The target is a DUF6881 domain-containing protein from Bacteria.
Target sequence: MMYIQVKWIHSLSSEPVVMYSEIDQSGWEIRKVEVYADGRMGFASSSESKGGSGLSREPLPSIAEIAADPQFEPAEINQIDFERVWSKAHG
Starting binder, a nanobody numbered sequentially along its chain: QVQLQESGGGSVQAGGSLTLSCAASGYTSTLSRTGWFRQAPGKENEGVAAISRRSGSTTYADSVKGRFTISRDNAKDTVYLRMNSLKPEDTAIYYCASELLLVTRTSSYYYWGQGTQVTVSS

Predicted starting complex, target first:
Amino acid sequence: MMYIQVKWIHSLSSEPVVMYSEIDQSGWEIRKVEVYADGRMGFASSSESKGGSGLSREPLPSIAEIAADPQFEPAEINQIDFERVWSKAHG
Amino acid sequence: QVQLQESGGGSVQAGGSLTLSCAASGYTSTLSRTGWFRQAPGKENEGVAAISRRSGSTTYADSVKGRFTISRDNAKDTVYLRMNSLKPEDTAIYYCASELLLVTRTSSYYYWGQGTQVTVSS
Repeated sequence: MMYIQVKWIHSLSSEPVVMYSEIDQSGWEIRKVEVYADGRMGFASSSESKGGSGLSREPLPSIAEIAADPQFEPAEINQIDFERVWSKAHG
Repeated sequence: QVQLQESGGGSVQAGGSLTLSCAASGYTSTLSRTGWFRQAPGKENEGVAAISRRSGSTTYADSVKGRFTISRDNAKDTVYLRMNSLKPEDTAIYYCASELLLVTRTSSYYYWGQGTQVTVSS
């Protein structure tokens, strides 16, 4: 499993500003948390979703590919960091 | 900073064929699905076909299944719509549009082309 955080730089009031992903060995997103500027959170897995969030319908690109687009700032995170955000999103 | 440009539109008689192209430029590695949409005069925009740029998986509207084929050439960052057995009701402006990989929400097509006209006469 790989865990990433991606900051999304934009001026859209209705879109998330940070995304967190749990990614399997084949590059598929299996859990996601989306954080909005006002602190609202959405989440998704194979069994549940909230806040309009959904899992990627494609394998995710590498961190290097994401970083090539200046609207995105990706970073690898560890599982503990992801689980904290996942738990917080579930409230 | 993604630009989409359609080409390949034109006029043909019913039963004919056309192939549309959607060339993408800019930061294309974060695009997920590219879709074709069409709008006929006086009608709402409708989805026609879509393809994943990474996996190649496809979807089609029922009205075009068996007649239209969507494909991709990742080396050229181009998606194609091959339209066979064209009917007058296929007459429309055709637009390509693309989603972002990292954002998967309902109605998440963030980049749109300018459109290309397809006219099918009987």
The structures and the outcomes below are both computed estimates of interface quality, and no experiment stands behind them.

Q: Would you keep the candidate with R54V in CDR2 and L102I in CDR3, or drop it?
A: Either way; predicted binding doesn't shift, so the parent sequence stays. In the parent, binder Arg54 forms a salt bridge with target Glu65, bonds through its backbone to Glu58 and rests on Pro61. Val54 keeps only a contact with Glu58. Leu102 lies against Leu60, Ile66 and Phe72 of the target; Ile102 holds the last two and trades Leu60 for Met19 and Pro61. Ile is about as greasy and as large as Leu, which may be why this hydrophobic patch accepts it.

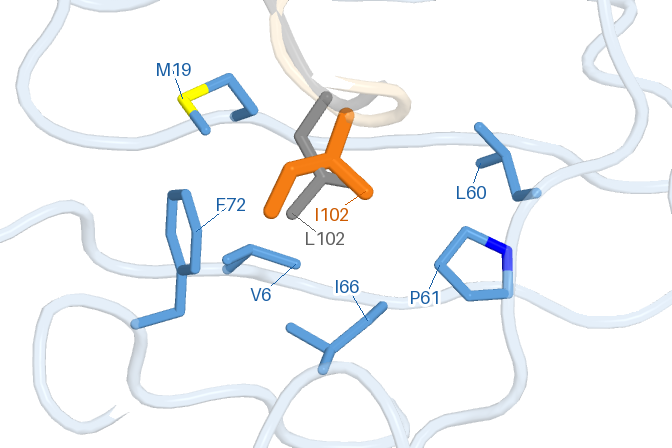
L102I beside target residues Met19, Leu60, Pro61, Ile66 and Phe72, with the old side chain in gray, the new one in orange and the target in blue. Dashes in these pictures mark polar contacts in a single prediction; a bond that most other predictions lack is treated as absent in the text.

Q: If S29D and R33K, both in CDR1, were adopted, would the candidate be worth keeping for binding purposes?
A: Not especially; predicted binding barely changes, and the parent sequence stays. Ser29 hydrogen-bonds to the backbone of target Glu65, whereas Asp29 brings a second negative charge close to that residue. Lys33 repeats the situation of Arg33, a positive charge near the target's Arg57. Arg54 also loses its salt bridge with Glu65. The contacts look slightly poorer, yet they don't translate into a predicted loss.

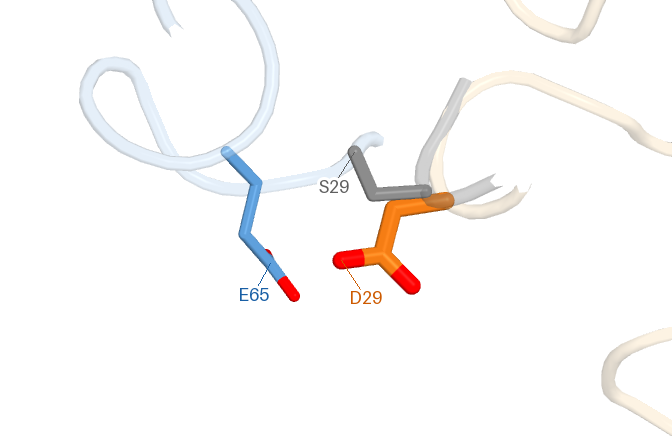
S29D next to target residue Glu65.

Q: Explain how E99Q and L101V, both in CDR3, change binding to the target.
A: They boost it, by prediction, and this candidate becomes the parent sequence. Glu99 has a salt bridge with target Arg57, while Gln99 has no steady contact. Val101 stays on Pro61 but gives up Glu58. Elsewhere, Arg54 moves its salt bridge from Glu65 to Glu58, and Leu102 gains a backbone hydrogen bond to Lys32, while Ser52 loses its bond to Glu58. The contacts don't show which mutation helps; the gain belongs to the pair.

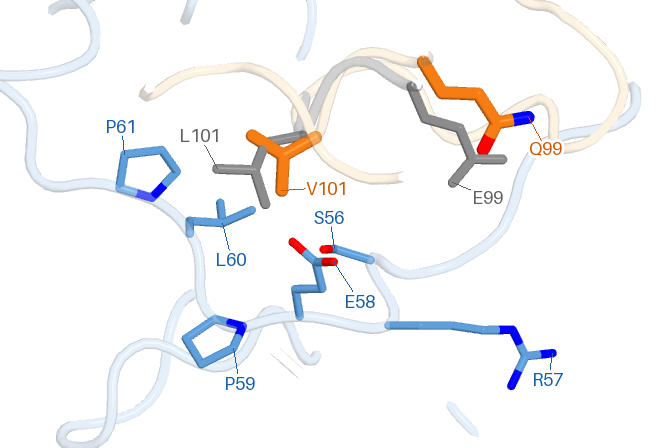
E99Q and L101V near target residues Arg57, Glu58 and Pro61.

Q: Evaluate how S29L in CDR1, S52N in CDR2, and L102Y and S108D in CDR3 together affect this binder compared with the parent sequence.
A: The candidate probably underperforms the parent by a wide margin, so it is dropped. In the parent, Ser29, Ser52 and Ser108 make only light contact with the target, at Pro61 and Glu65, at Glu58, and at Glu15 respectively. Leu102 does more, covering Leu60, Ile66 and Phe72 and bonding through its backbone to Lys32. The model can't place the new candidate reliably, so its contacts can't be read. Tyr102 is bulkier and more polar than Leu, which may suit the greasy patch badly, but four mutations arrive together and none can be singled out.

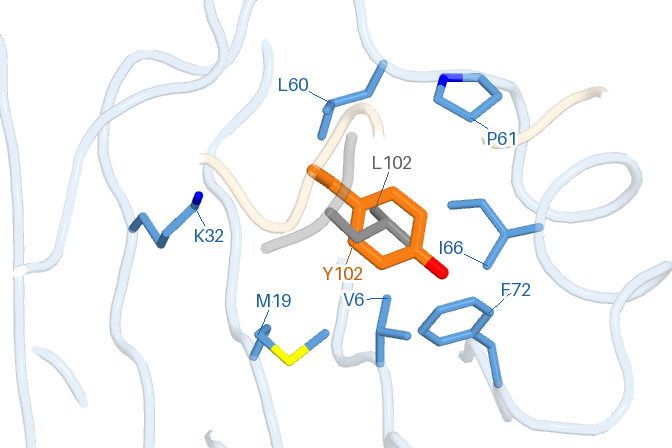
L102Y near target residues Met19, Lys32, Leu60, Ile66 and Phe72.

Q: Can you tell me whether T30S in CDR1 with V103N in CDR3 improves or worsens binding to the target?
A: The prediction says it worsens it, and the parent sequence stays. Ser30 keeps Thr30's hydrogen bond to target Asp69 but no longer touches Phe72. Val103 sits against Trp8, Pro16 and Met19; Asn103 reaches only Trp8. A polar amide is probably a poor match for such greasy neighbors. Leu102 picks up Met19 but loses Leu60 and its backbone bond to Lys32, and Ser52 gains a bond to Glu58. The two mutations aren't separated.

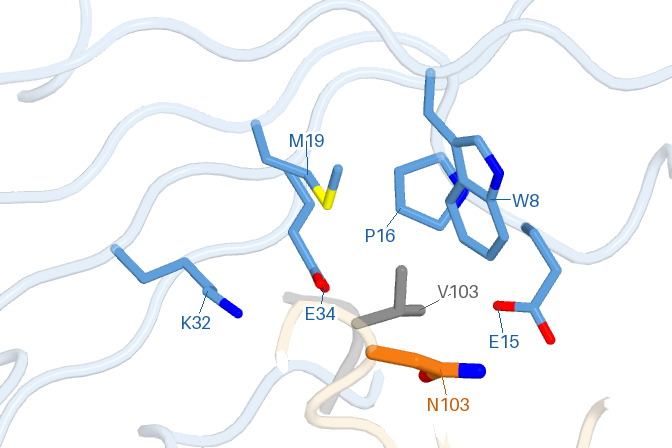
V103N near target residues Trp8, Pro16 and Met19.

Q: In what direction, if any, would S52N in CDR2 and V103W in CDR3 move binding to the target?
A: Downward, and steeply, according to the prediction; the parent sequence stays. On paper the contacts grow. Asn52 hydrogen-bonds to target Glu58, where Ser52 has only a faint touch. Trp103 keeps Val103's contacts with Trp8 and Pro16 and adds Glu15 and Glu34, though it loses Met19. The contacts therefore don't explain the drop. One possibility is that Trp is simply too large for a place that Val fills.

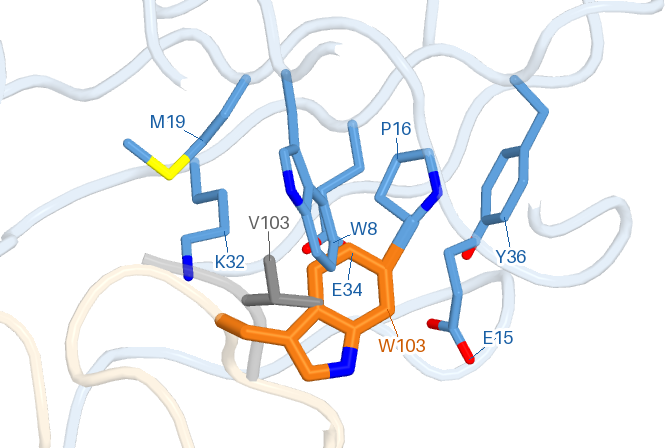
V103W near target residues Trp8, Glu15, Pro16, Met19 and Glu34.

Q: Would you keep the candidate carrying S32E in CDR1, R54I in CDR2, and L102E and R105I in CDR3, or drop it?
A: Drop it; predicted binding suffers badly. In the parent, Ser32 grazes target Glu58, Arg54 forms a salt bridge with that same Glu58, Leu102 covers the greasy patch of Leu60, Ile66 and Phe72, and Arg105 hydrogen-bonds to Tyr36 while lying near Arg40, a like charge. No trustworthy placement emerges for the mutated binder. Putting a negative charge on a greasy patch and another beside Glu58 is likely unfavorable, but the four mutations can't be told apart.

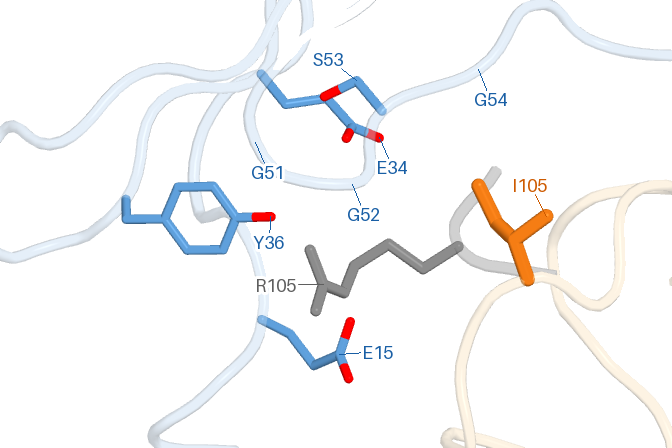
R105I, laid onto the earlier design's pose, near target residues Glu15, Glu34, Tyr36 and Gly52.

Q: If L100F and V101H, neighbors in CDR3, were adopted, would the candidate be worth keeping for binding purposes?
A: No, predicted binding declines sharply with it, and the parent sequence stays. Phe100 touches the same target residues as Leu100, Trp8 and Phe72. His101 keeps Val101's contact with Pro61 and adds Glu58. Around them, Arg54 swaps its salt bridge with Glu58 for a hydrogen bond to the backbone of Pro59, Ser52 gains a bond to Glu58, and Leu102 lets go of Leu60. These modest shifts don't account for so large a fall.

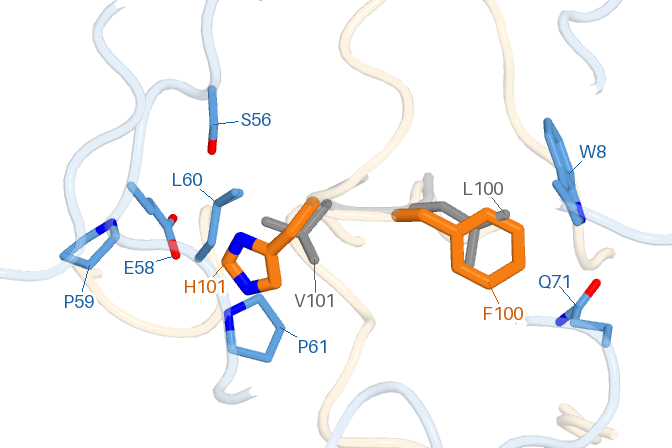
L100F and V101H near target residues Trp8, Glu58, Pro61 and others nearby.

Q: Explain how L102Q and R105K, both in CDR3, change binding to the target.
A: They erode it heavily, by prediction, so the parent sequence stays. What is at stake is Leu102's cover over target Leu60, Ile66 and Phe72 with its backbone bond to Lys32, and Arg105's hydrogen bond to Tyr36. The mutated complex has no dependable pose, so the new contacts are unknown. Lys105 preserves the positive charge, while Gln102 sets a polar group against greasy residues, a likely mismatch. Still, the pair is never split.

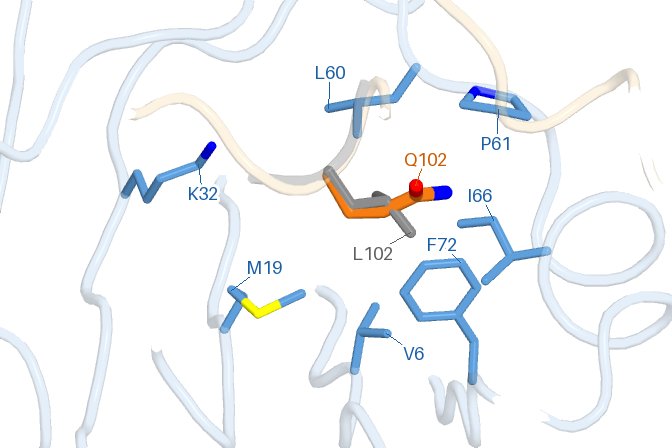
L102Q near target residues Met19, Lys32, Leu60, Ile66 and Phe72.

Q: Evaluate how R54S in CDR2 with T106P in CDR3 affects this binder compared with the parent sequence.
A: It probably outperforms the parent, and it takes over as the parent sequence. Arg54 holds target Glu58 through a salt bridge and a backbone hydrogen bond. Ser54 keeps the backbone bond, replaces the salt bridge with a side-chain hydrogen bond, and rests on Pro59. Neighbors join in: Ser32 now packs against Glu58, Ser52 bonds to it, and Val101 gains a backbone bond to Ser56. The smaller Ser may leave room for this. Position 106 has no steady contact before or after, so its share is unclear.

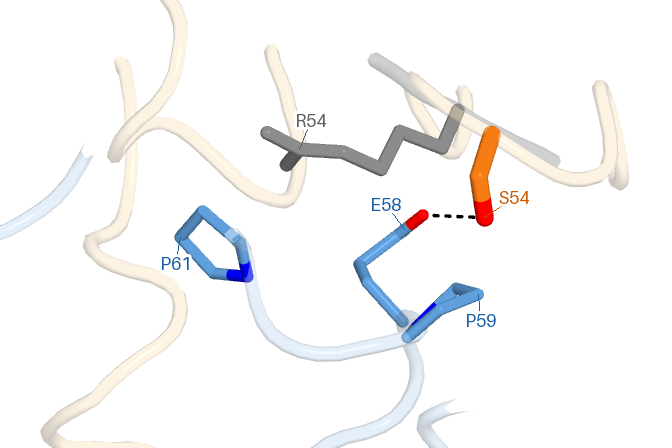
R54S near target residues Glu58, Pro59 and Pro61.

Q: Can you tell me whether T30L in CDR1 with Y110F in CDR3 improves or worsens binding to the target?
A: Neither; it looks neutral in the prediction, and the parent sequence stays. Leu30 extends Thr30's contact with target Phe72 to Pro61, Ile66 and Asp69. Phe110 keeps Tyr110's contacts with Trp8, Leu12 and Glu15 but, without the hydroxyl, loses the hydrogen bond to Glu15; Ser108 now makes one there. Leu102 loses its backbone bond to Lys32, and Leu100 loses Trp8. Gains and losses may roughly cancel.

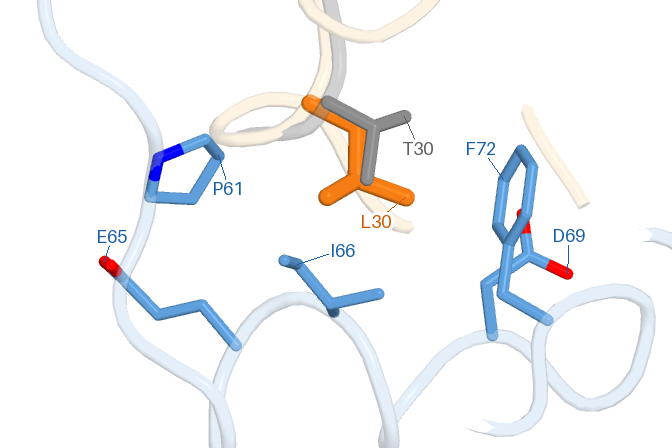
T30L near target residues Pro61, Ile66, Asp69 and Phe72.

Q: In what direction, if any, would S32H in CDR1 and L102W in CDR3 move binding to the target?
A: Downward, the prediction says, so the parent sequence stays. His32 adds a hydrogen bond to target Glu58 and a contact with Arg57. Trp102 keeps Ile66, Phe72 and the backbone bond to Lys32, and exchanges Leu60 for Val6 and Met19. Meanwhile Val103 loses Pro16 and Met19, and Val101 loses Glu58. The bulk of Trp may be crowding its neighbors, though His32 changes at the same time.

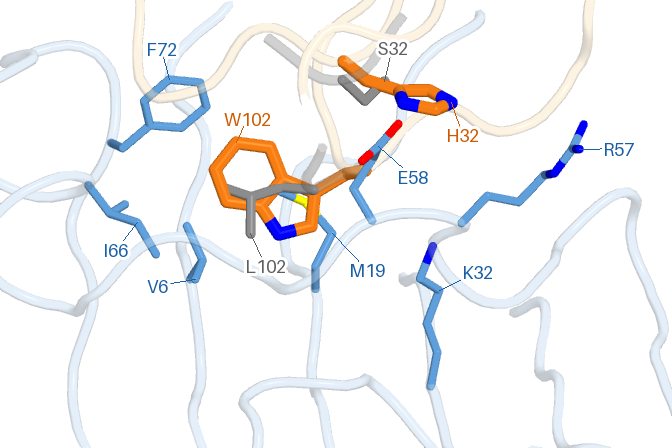
S32H and L102W near target residues Val6, Met19, Arg57, Glu58 and Phe72.

Q: Would you keep the candidate with S54I in CDR2 and V103G in CDR3, or drop it?
A: Drop it; predicted binding suffers. Ser54 makes two hydrogen bonds to target Glu58, one from its backbone and one from its side chain. Ile54 has neither and keeps only Pro59. Val103 packs against Trp8, Pro16 and Met19, while Gly103 offers no more than glancing contact. The likely cost is a lost polar partner at one site and lost bulk at the other, in proportions that can't be known. Backbone bonds from Val101 to Ser56 and from Leu102 to Lys32 vanish too.

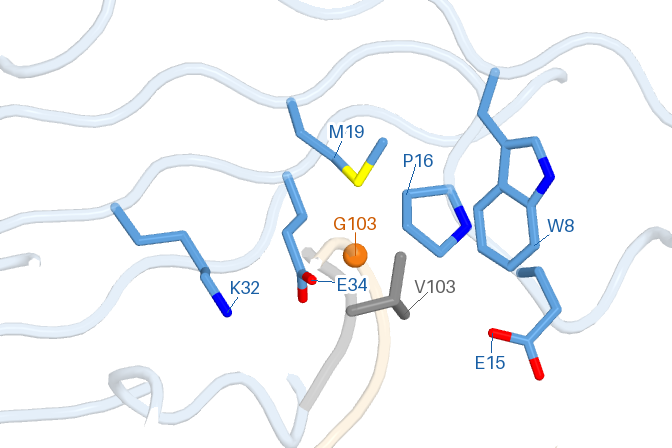
V103G near target residues Trp8, Pro16 and Met19.

Q: If L100I and Y110F, both in CDR3, were adopted, would the candidate be worth keeping for binding purposes?
A: No, predicted binding declines with it, and the parent sequence stays. Ile100 still meets target Phe72 but loses Trp8. Phe110 stays on Trp8 and Leu12 but loses both its packing and its hydrogen bond at Glu15. Val101's backbone bond to Ser56 goes as well. Since Y110F came out level alongside T30L, it need not be harmful in itself, but the blame can't be assigned.

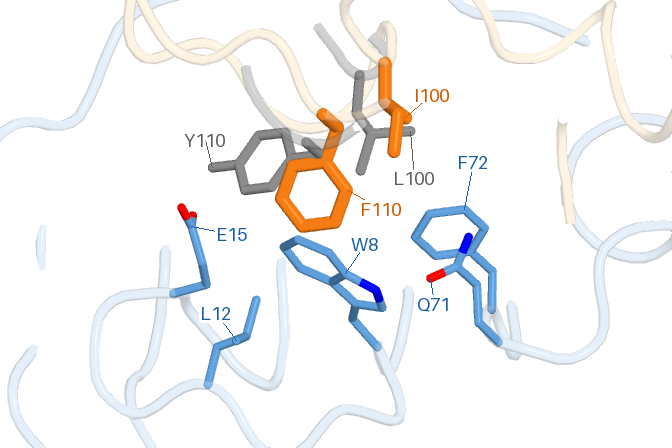
L100I and Y110F near target residues Trp8, Leu12, Glu15 and Phe72.

Q: Explain how V101P and S107G, both in CDR3, change binding to the target.
A: They erode it severely, by prediction, so the parent sequence stays. Val101 bonds through its backbone to target Ser56 and packs on Glu58, Leu60 and Pro61. Pro101 keeps only Leu60 and Pro61. Backbone bonds from Ser54 to Glu58 and from Leu102 to Lys32 disappear too. Proline's rigid ring may be forcing the loop out of shape. Position 107 has no steady contact in either version, but its effect isn't isolated.

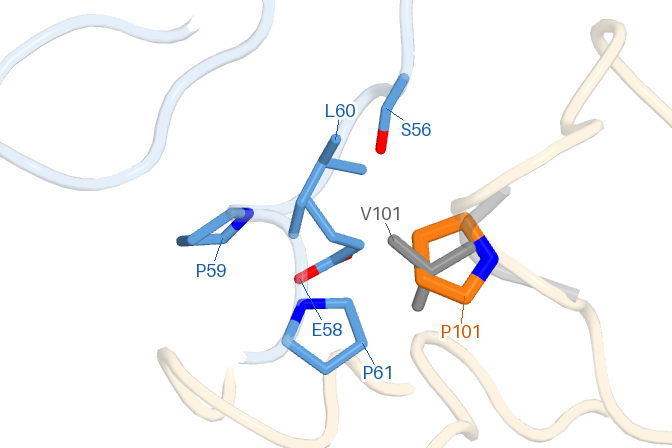
V101P near target residues Ser56, Glu58, Leu60 and Pro61.

Q: Evaluate how S29D and T30I in CDR1, with R105K and Y111E in CDR3, affect this binder compared with the parent sequence.
A: The candidate probably underperforms the parent, which stays. Asp29 still packs on target Glu65, but now with a like charge. Ile30 keeps Phe72. Lys105 retains Arg105's salt bridge with Glu15 and hydrogen bond to Tyr36, and gains one to the backbone of Ser14, but leaves Gly52. Glu111 loses Tyr111's hydrogen bond to Gln71. That lost bond may contribute, yet with four mutations at once the cause stays open.

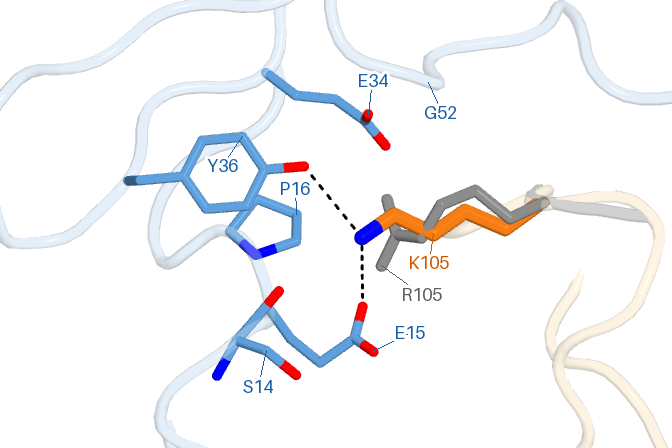
R105K near target residues Ser14, Glu15, Tyr36 and Gly52.

Q: Can you tell me whether T30L in CDR1, S52T in CDR2, and L100H and Y110F in CDR3 together improve or worsen binding to the target?
A: The prediction says they improve it, and this candidate becomes the parent sequence. Leu30 touches target Pro61, Glu65, Ile66 and Asp69 only lightly. Thr52 gives up the hydrogen bond to Glu58 and packs on Arg57. His100 keeps Phe72 but not Trp8, and Phe110 keeps Trp8, Leu12 and Glu15 without the hydrogen bond. Arg53 gains a salt bridge with Glu58, opposite charges that plausibly help. T30L with Y110F was level before, so the gain seems to need S52T, L100H or the combination.

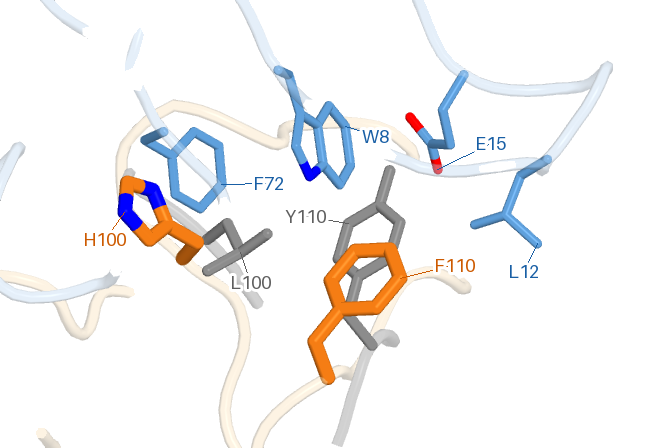
L100H and Y110F near target residues Trp8, Leu12, Glu15 and Phe72.

The best design overall is this last parent sequence, predicted to be far better than the starting binder; it carries T30L, S52T, R54S, E99Q, L100H, L101V, T106P and Y110F: QVQLQESGGGSVQAGGSLTLSCAASGYTSLLSRTGWFRQAPGKENEGVAAITRSSGSTTYADSVKGRFTISRDNAKDTVYLRMNSLKPEDTAIYYCASQHVLVTRPSSYFYWGQGTQVTVSS

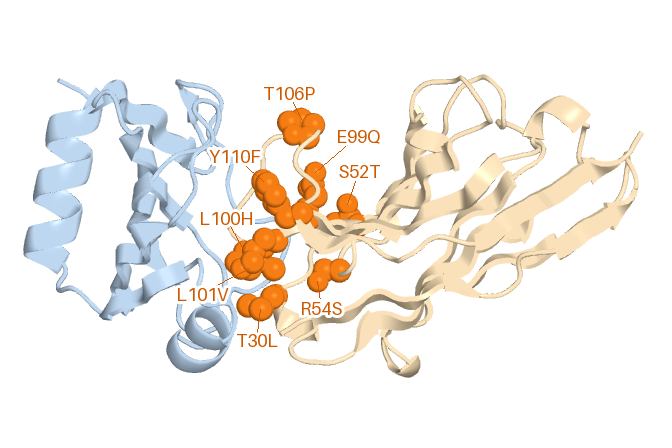
The whole complex, target in pale blue and binder in pale orange, with side chains that differ from the start shown as orange spheres.

Q: What does this target want from a binder?
A: The predictions favor a CDR3 with greasy side chains at its center. Position 102 wants Leu, with Ile level, against target Met19, Leu60 and Phe72; Tyr, Trp, Gln and Glu all appear in losing candidates. Position 103 favors Val on Trp8, since Asn, Gly and Trp all lose, and position 101 favors Val over His or Pro. Position 110 wants an aromatic ring, Phe or Tyr, on Trp8 and Leu12. At 105, Arg suits acidic Glu15 and Glu34; Lys and Ile occur only in losing company. Target Glu58 is best met by Arg53 and a small polar Ser54; Ile54 loses twice, though Val54 was level in the starting binder. Thr52 and His100 belong to the best design, while Asn52 sits in two heavy losses. Leu30 is level or better, and Ser29 is safer than Leu or Asp. The things to avoid are polar or charged groups on the greasy patch, oversized rings at 102 and 103, and proline at 101. Most of these mutations came in groups, so each lesson is a lean, not a proof.